# Substitutions in a minibinder against a Chloroflexota CBS domain protein

The target is a CBS domain-containing protein from Chloroflexota.

Target sequence: MDRAQNLDTACFVPEGGTVWLSTMNVSDVMTKNPVTISPDATLREALETMGRVGCHHLPVISADKHLTGIITARDCRLALRLPDILREYWQDERLANHILVKAVMTPAPMIVEPDASADEAVRLMLVNYVSCLPVMRGETLVGIVTTSDLLLALMNLLRSHPPEDG

Starting binder: DDDDDDDDRRRRREFERAYFEYARQYLRGKRNGGDGSMSEEQREAIRIALRLLELLLAELDDFISDL

In silico complex, binder last:
């Protein structure tokens, strides 16, 4: 069953954002100074870093400080899945030490600038089916913006404007 | 102490559950004939939040789909 069909609005693509999101910049909602990972790191290192930081996405930065990709916890898990369930534990642990981030990451990820509006970030995520956008000022990674960041921002806005007389 | 990571994971699941419940309450209010207390901006924000939640759940498929 397609999970998008559980919400009647799954096929809706907004032409614009709300006034609230259009008045917020990506820099207002992003995770600043995100933890990154090397393309030469192992999948185990990536998963351990995500767990320690509490994130599901890591920007991949090469030794010359170039953004080369983005890797997610789901990417790591899919790469470690094997056909034989009985052997999955042993092979996953061993493979995680040998598979490199660059072999699994999404290369050339879609990016945004910190001055972009938050509703532009939402549009890019929904149209392109991505849950994270690296935030770049020129060639410098200054943050990441995720669906969780935007959901938190929206929840805070809704809490500050509760439905009542007014 | 090392329980900060466990607290972050628990807090994230609680946030996702709270968001799901908040969206459900919004839909229930709409079915109850919704008064003028909810602005068009609030409705659009909820609609967008539900679509973002779908993307988040798809990214976390193993964590959520097993529930």
């Amino acid at each position: 069953m397609d999970r998008a069909q559980n919400l009647d609005t799954a096929c809706f693509v907004p032409e614009g954002g709300t006034v609230w999101l259009s008045t917020m910049n990506v820099s207002d909602v992003m995770t600043k100074n995100p933890v990154t990972i090397s393309p030469d790191a192992t999948l185990r290192e990536a998963l351990e870093t995500m767990g320690r930081v509490g994130c599901h996405h890591l920007p991949v930065i090469s030794a010359d400080k170039h953004l080369t990709g983005i890797i997610t916890a789901r990417d790591c898990r899919l790469a470690l899945r094997l056909p034989d369930i009985l052997r999955e534990y042993w092979q996953d642990e061993r493979l995680a030490n040998h598979i490199l981030v660059k072999a699994v990451m999404t290369p050339a990820p879609m990016i945004v600038e910190p001055d972009a509006s938050a509703d532009e970030a939402v549009r890019l995520m929904l149209v392109n089916y991505v849950s994270c956008l690296p935030v770049m000022r020129g060639e410098t990674l200054v943050g990441i913006v995720t669906t969780s960041d935007l959901l938190l921002a929206l929840m805070n806005l809704l809490r500050s404007h509760p439905p009542e007389d007014g | 102490d090392d329980d900060d990571d466990d607290d972050d994971r628990r807090r994230r699941r609680e946030f996702e559950r709270a968001y799901f419940e908040y969206a459900r309450q919004y839909l229930r209010g709409k079915r109850n004939g919704g008064d003028g207390s909810m602005s068009e901006e609030q409705r659009e924000a909820i609609r967008i939040a539900l679509r973002l939640l779908e993307l988040l759940l798809a990214e976390l498929d193993d964590f959520i789909s097993d529930l």

None of these binders has been made or assayed; all structures and binding effects are computed.

## 1. L53N

Binder L53, in helix 2, rests against target L151. Introducing asparagine brings a predicted decline in binding. The mutant cannot be placed reliably, perhaps because a polar amide is a poor partner for leucine.

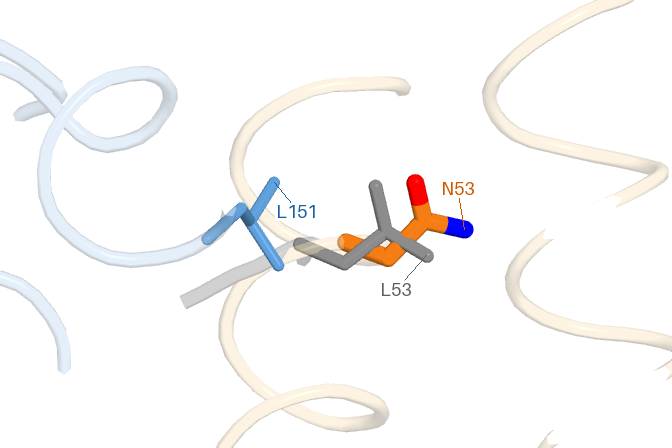
L53N beside target L151, with the old side chain gray, the new one orange and target residues blue. These views use one predicted model apiece and draw its polar contacts as dashes; the discussion ignores those that don't recur across predictions.

## 2. L52A

The binder's neighboring L52 contacts target V122, L126 and L151. L52A is predicted to render it less potent than the incumbent, still the starting design. No dependable pose emerges; alanine is probably too short to fill this hydrophobic patch.

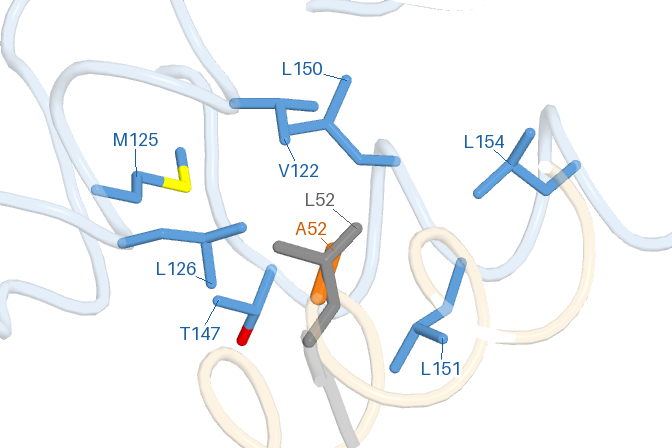
L52A overlaid on the earlier pose, with target V122, L126 and L151 among the residues drawn.

## 3. D4V, F15Y and E54A

Binder D4 (helix 1) and E54 (helix 2) lack stable target contacts, while F15 (helix 1) grazes target M155. The computed verdict is an improved binder, which becomes the incumbent.

The pose shifts: V4 meets target R77, Y15 brushes target S148, and A54 remains uninvolved. Binder D8 also gains a salt bridge to R77, while I48 and L55 lose some packing. No single substitution can be credited.

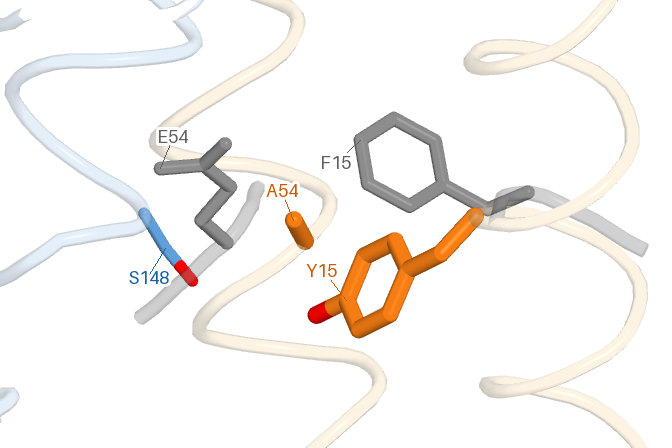
F15Y and E54A with target S148, the old binder overlaid on the new pose.

## 4. L55Q

Binder L55, in helix 2, lightly touches target M125, L126, Y129, V130 and T147. As a result of L55Q, much predicted affinity is lost. The pose becomes uncertain, suggesting that even light contact with this largely nonpolar surface calls for a hydrophobic residue.

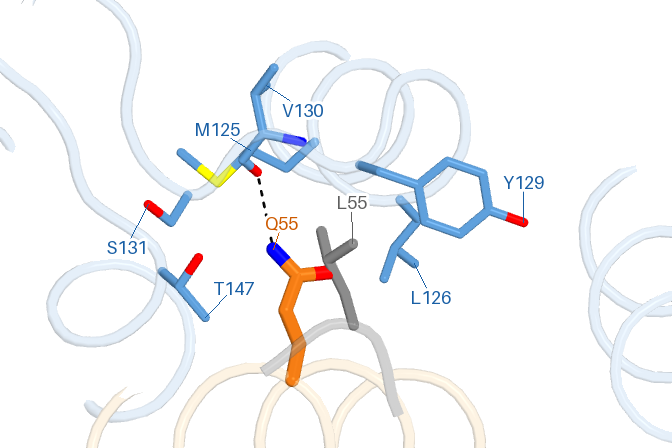
L55Q among target M125, L126, Y129, V130, S131 and T147.

## 5. Q42H

Binder Q42, in helix 2, lies against target W20 and hydrogen-bonds to the backbone of H161 and P162. The change helps predicted binding and is carried forward. Histidine keeps the W20 contact and H161 bond and adds packing with target L158, P162 and P163. Its ring plausibly offers more packing surface while still hydrogen-bonding.

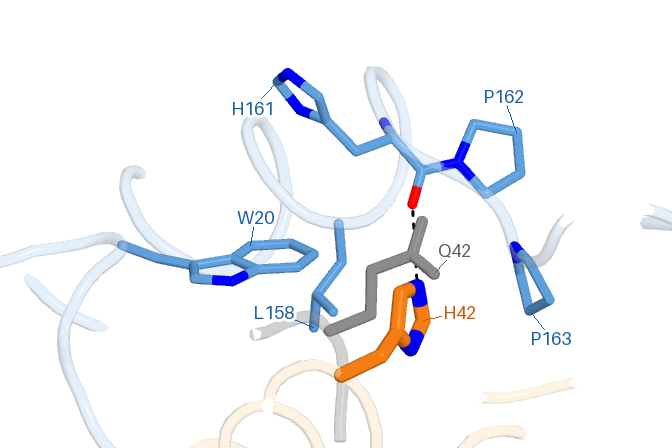
Q42H with target W20, L158, H161, P162 and P163.

## 6. D7S

Binder D7, in helix 1, only skims target H56. Introducing serine gives essentially no shift in predicted binding, and the incumbent stays. S7 makes no lasting contact and binder F63 loses target R77, so the aspartate seems dispensable.

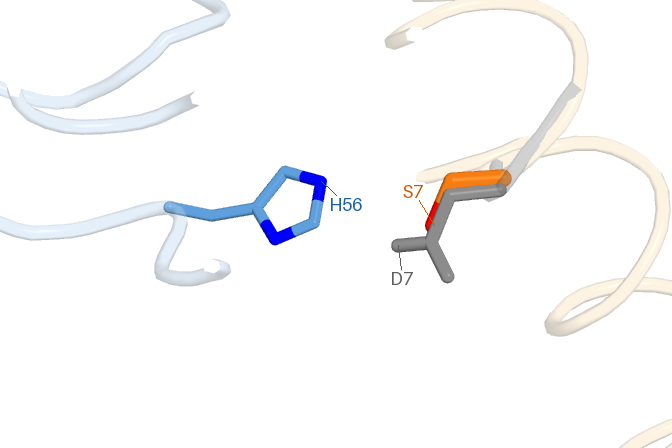
D7S near target H56.

## 7. H42M, I48L and L52V

In helix 2, binder H42 holds the site around target W20, I48 contacts target G17, T18, L126 and L154, and L52 contacts target L126, T147, L150 and L151. These substitutions are predicted to render the binder far less potent. No reliable pose results. Losing the histidine ring or reshaping either aliphatic contact could be responsible.

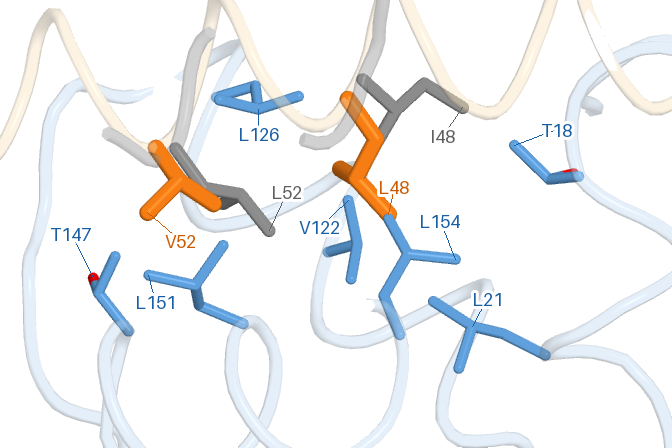
I48L and L52V overlaid on the earlier pose, near target residues including T18, L126, L151 and L154.

## 8. L53E

Binder L53 still leans on target L151. The computed verdict on L53E is a severely impaired binder. Glutamate scarcely reaches L151, the pose shifts, and binder Y22 and I46 both release target L158. As with asparagine, polarity seems unwelcome here, and a charge probably more so.

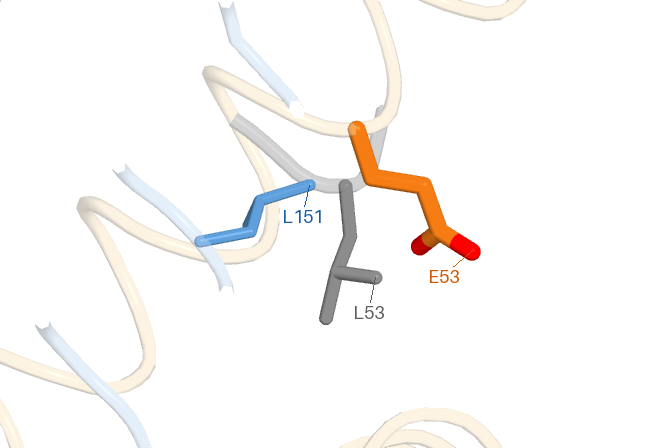
L53E beside target L151.

## 9. L53Q, L56F and E59D

Along helix 2, binder L53 contacts target L151, L56 contacts target T147 and S148, and E59 grazes target H57, R74 and S131. With these substitutions, predicted affinity falls sharply. The binder has no trustworthy placement. A polar residue at 53 fits the earlier losses, although the bulkier phenylalanine or shorter aspartate may contribute.

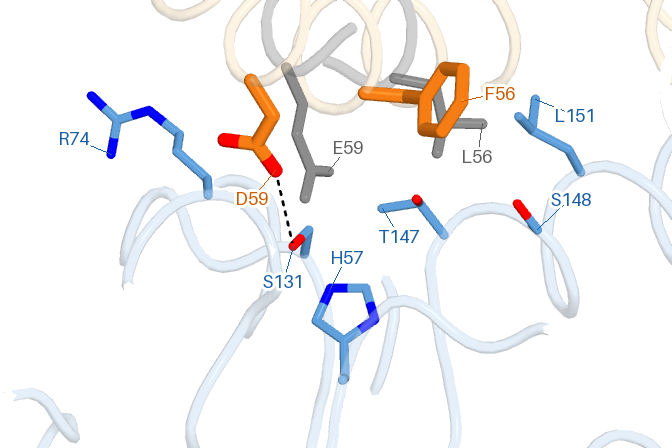
E59D and L56F with target H57, R74, S131, T147, S148 and L151.

## 10. E40L

Binder E40, in helix 2, has no persistent target partner. The change is about neutral for predicted binding and is not kept. Leucine finds no partner either, so its hydrophobic surface presumably goes unused.

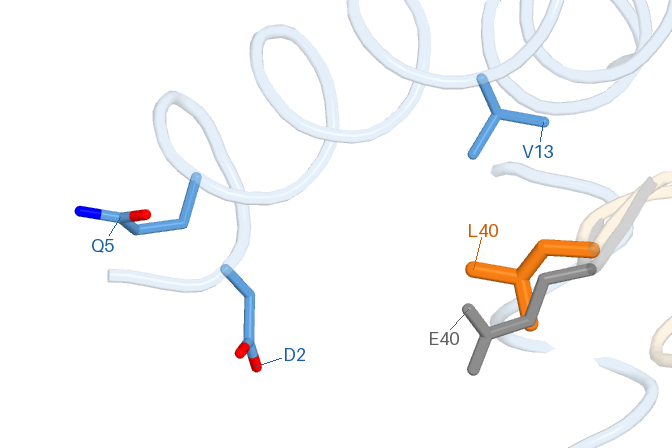
E40L with target D2, Q5 and V13.

## 11. Y22V

Binder Y22, in helix 1, covers target M155 and L158. Introducing valine brings a predicted decline in binding. V22 reaches only M155, and binder H42 also loses L158. Despite small gains elsewhere, the larger ring appears better suited to spanning these nonpolar residues.

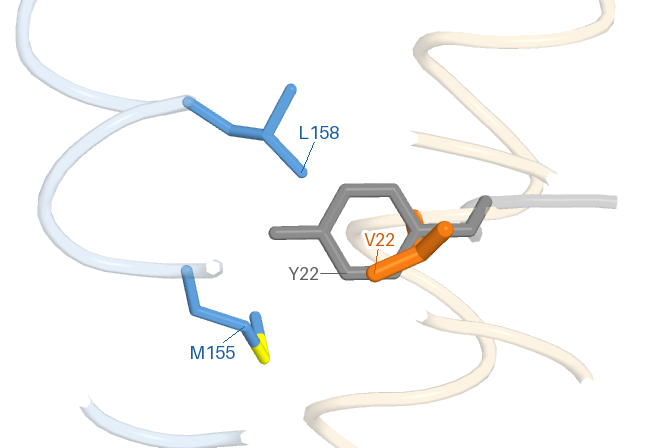
Y22V with target M155 and L158.

## 12. S37F, R51W and F63Y

The binder's loop residue S37 brushes target P163 and E164; in helix 2, R51 contacts target L126 and F63 contacts target R77. The substitutions are predicted to render the binder less potent.

F37 forms a backbone hydrogen bond with target E164, and W51 and Y63 keep their partners, but binder L52 and L55 both lose L126. Tryptophan may crowd them, though its effect is not isolated.

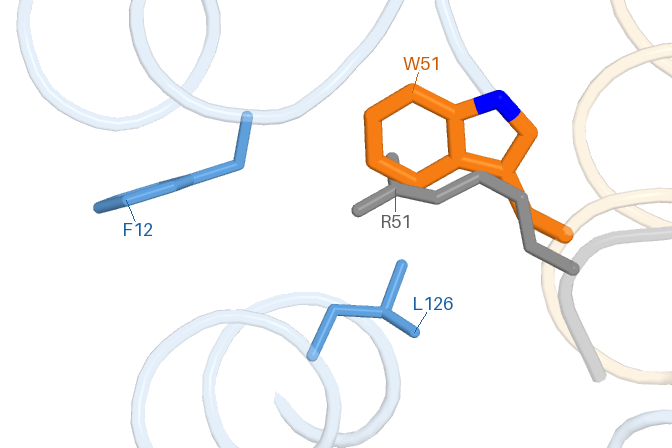
R51W with target F12 and L126.

## 13. R11Q, I48V and E59K

Binder R11, in helix 1, hydrogen-bonds to target H56; I48 sits against target G17, T18, L126 and L154; and E59 lies near target H57, R74 and S131. The computed verdict is a greatly impaired binder. Its pose is unresolved. Lysine could be repelled by R74, or either shortened side chain could forfeit contacts.

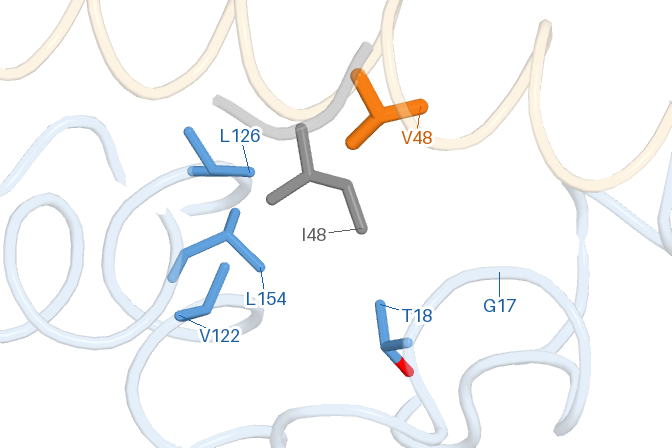
I48V overlaid on the earlier pose, with target G17, T18, V122, L126 and L154.

## 14. H42I

Binder H42 nestles among target W20, L158, P162 and P163 and bonds to the H161 backbone. As a result of H42I, a large share of predicted affinity is lost. No credible pose remains. Unlike glutamine and histidine, isoleucine has no side-chain hydrogen-bonding group, which suggests that hydrophobicity alone is insufficient here.

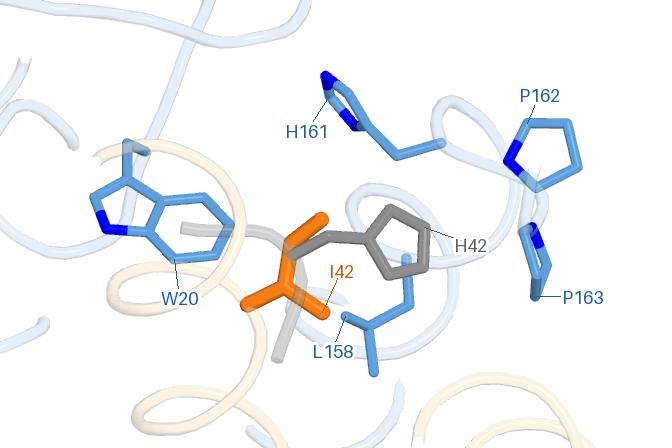
H42I with target W20, L158, H161, P162 and P163.

## 15. D62E

Binder D62, in helix 2, forms a salt bridge with target R74. The change is roughly neutral for predicted binding, leaving the incumbent in place. Glutamate preserves the bridge, so either acid apparently reaches the flexible arginine.

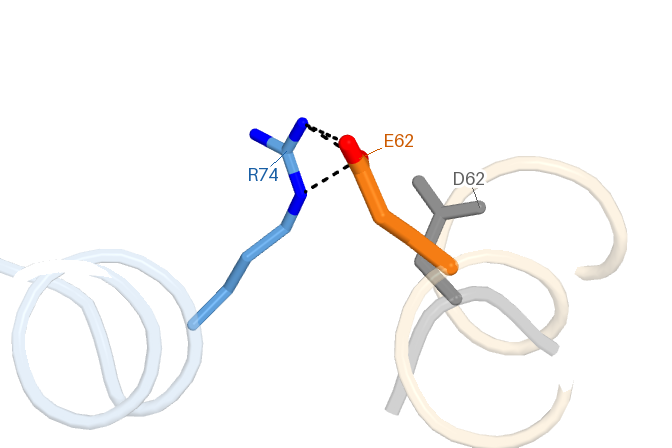
D62E with target R74.

## 16. R11Q, E44L and L52A

Binder R11 bonds to target H56, E44 in helix 2 skims target G17, and L52 contacts target L126, T147, L150 and L151. Introducing these substitutions brings a steep predicted decline in binding. The mutant has no convincing pose. L52A, unfavorable alone in the starting design, is a likely contributor.

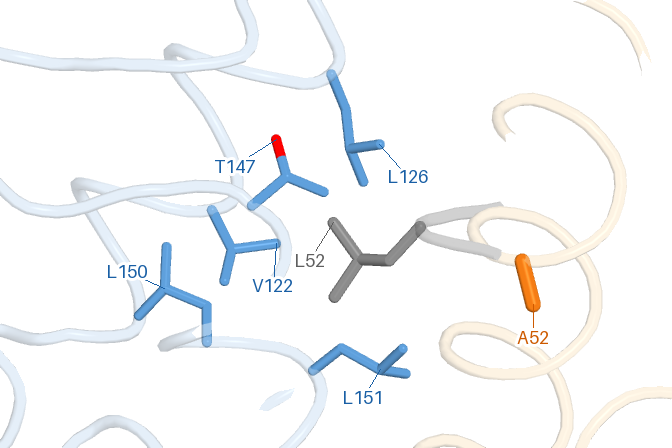
L52A overlaid on the earlier pose, with target V122, L126, T147, L150 and L151.

## 17. L56T

Binder L56 rests on target T147 and S148. L56T is predicted to leave the binder about equally potent, and is not adopted. Threonine hydrogen-bonds to T147, perhaps offsetting lost packing against these small polar residues. Elsewhere, binder R11 loses its bond to target H56.

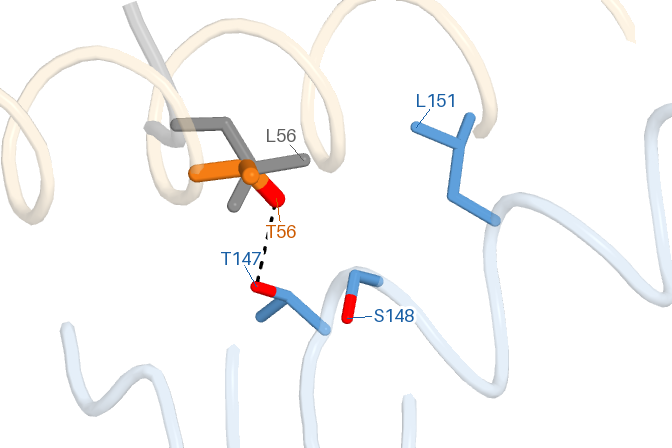
L56T with target T147, S148 and L151.

## 18. F63I

Binder F63, late in helix 2, lies against target R77. The computed verdict is a greatly improved binder and a new incumbent.

I63 contacts target H56, A73 and R74 and hydrogen-bonds to R77 through its backbone. Binder L56 gains target L151 and E59 bonds to target H57, although R11 loses its H56 bond. The compact, branched side chain probably settles where the ring cannot.

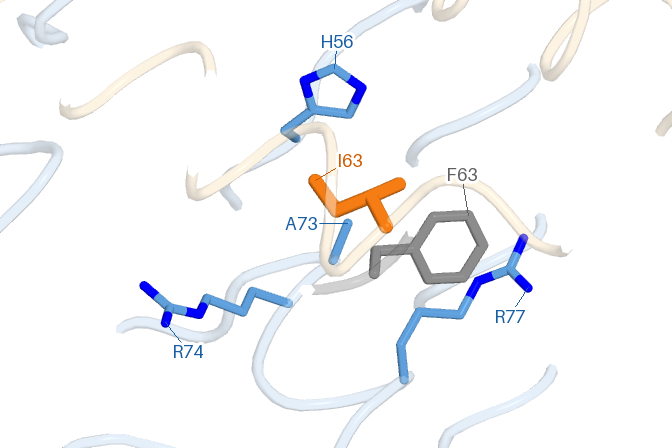
F63I with target H56, A73, R74 and R77.

## What the target favors

The best design carries D4V, F15Y, E54A, Q42H and F63I. It is predicted to bind far better than the starting binder, with a confidently modelled interface.

Final binder: DDDVDDDDRRRRREYERAYFEYARQYLRGKRNGGDGSMSEEHREAIRIALRLLALLLAELDDIISDL

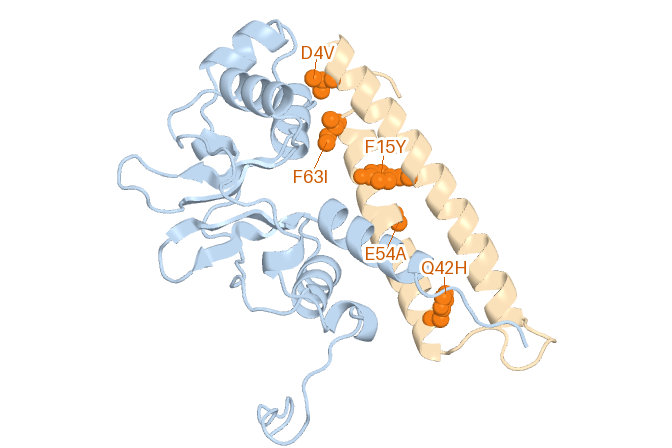
The final complex, with the target pale blue, the binder pale orange and substituted side chains as orange spheres.

The predictions favor a hydrophobic face on binder helix 2, with leucines at 52, 53 and 55 against the target surface formed by V122, L126 and L151. Binder I48 extends this face, though it is never varied alone. At binder position 42 they favor histidine, which packs by target W20 and bonds to the H161 backbone. They prefer isoleucine to phenylalanine at 63, beside target H56, A73 and R74, and tyrosine to valine at 22, over target M155 and L158.

Binder position 62 accepts either acid opposite target R74, 56 accepts leucine or threonine, and 7 and 40 tolerate the substitutions tried. The predictions argue against polar residues at 53 or 55, shrinking 22 or 52, and an aliphatic residue at 42.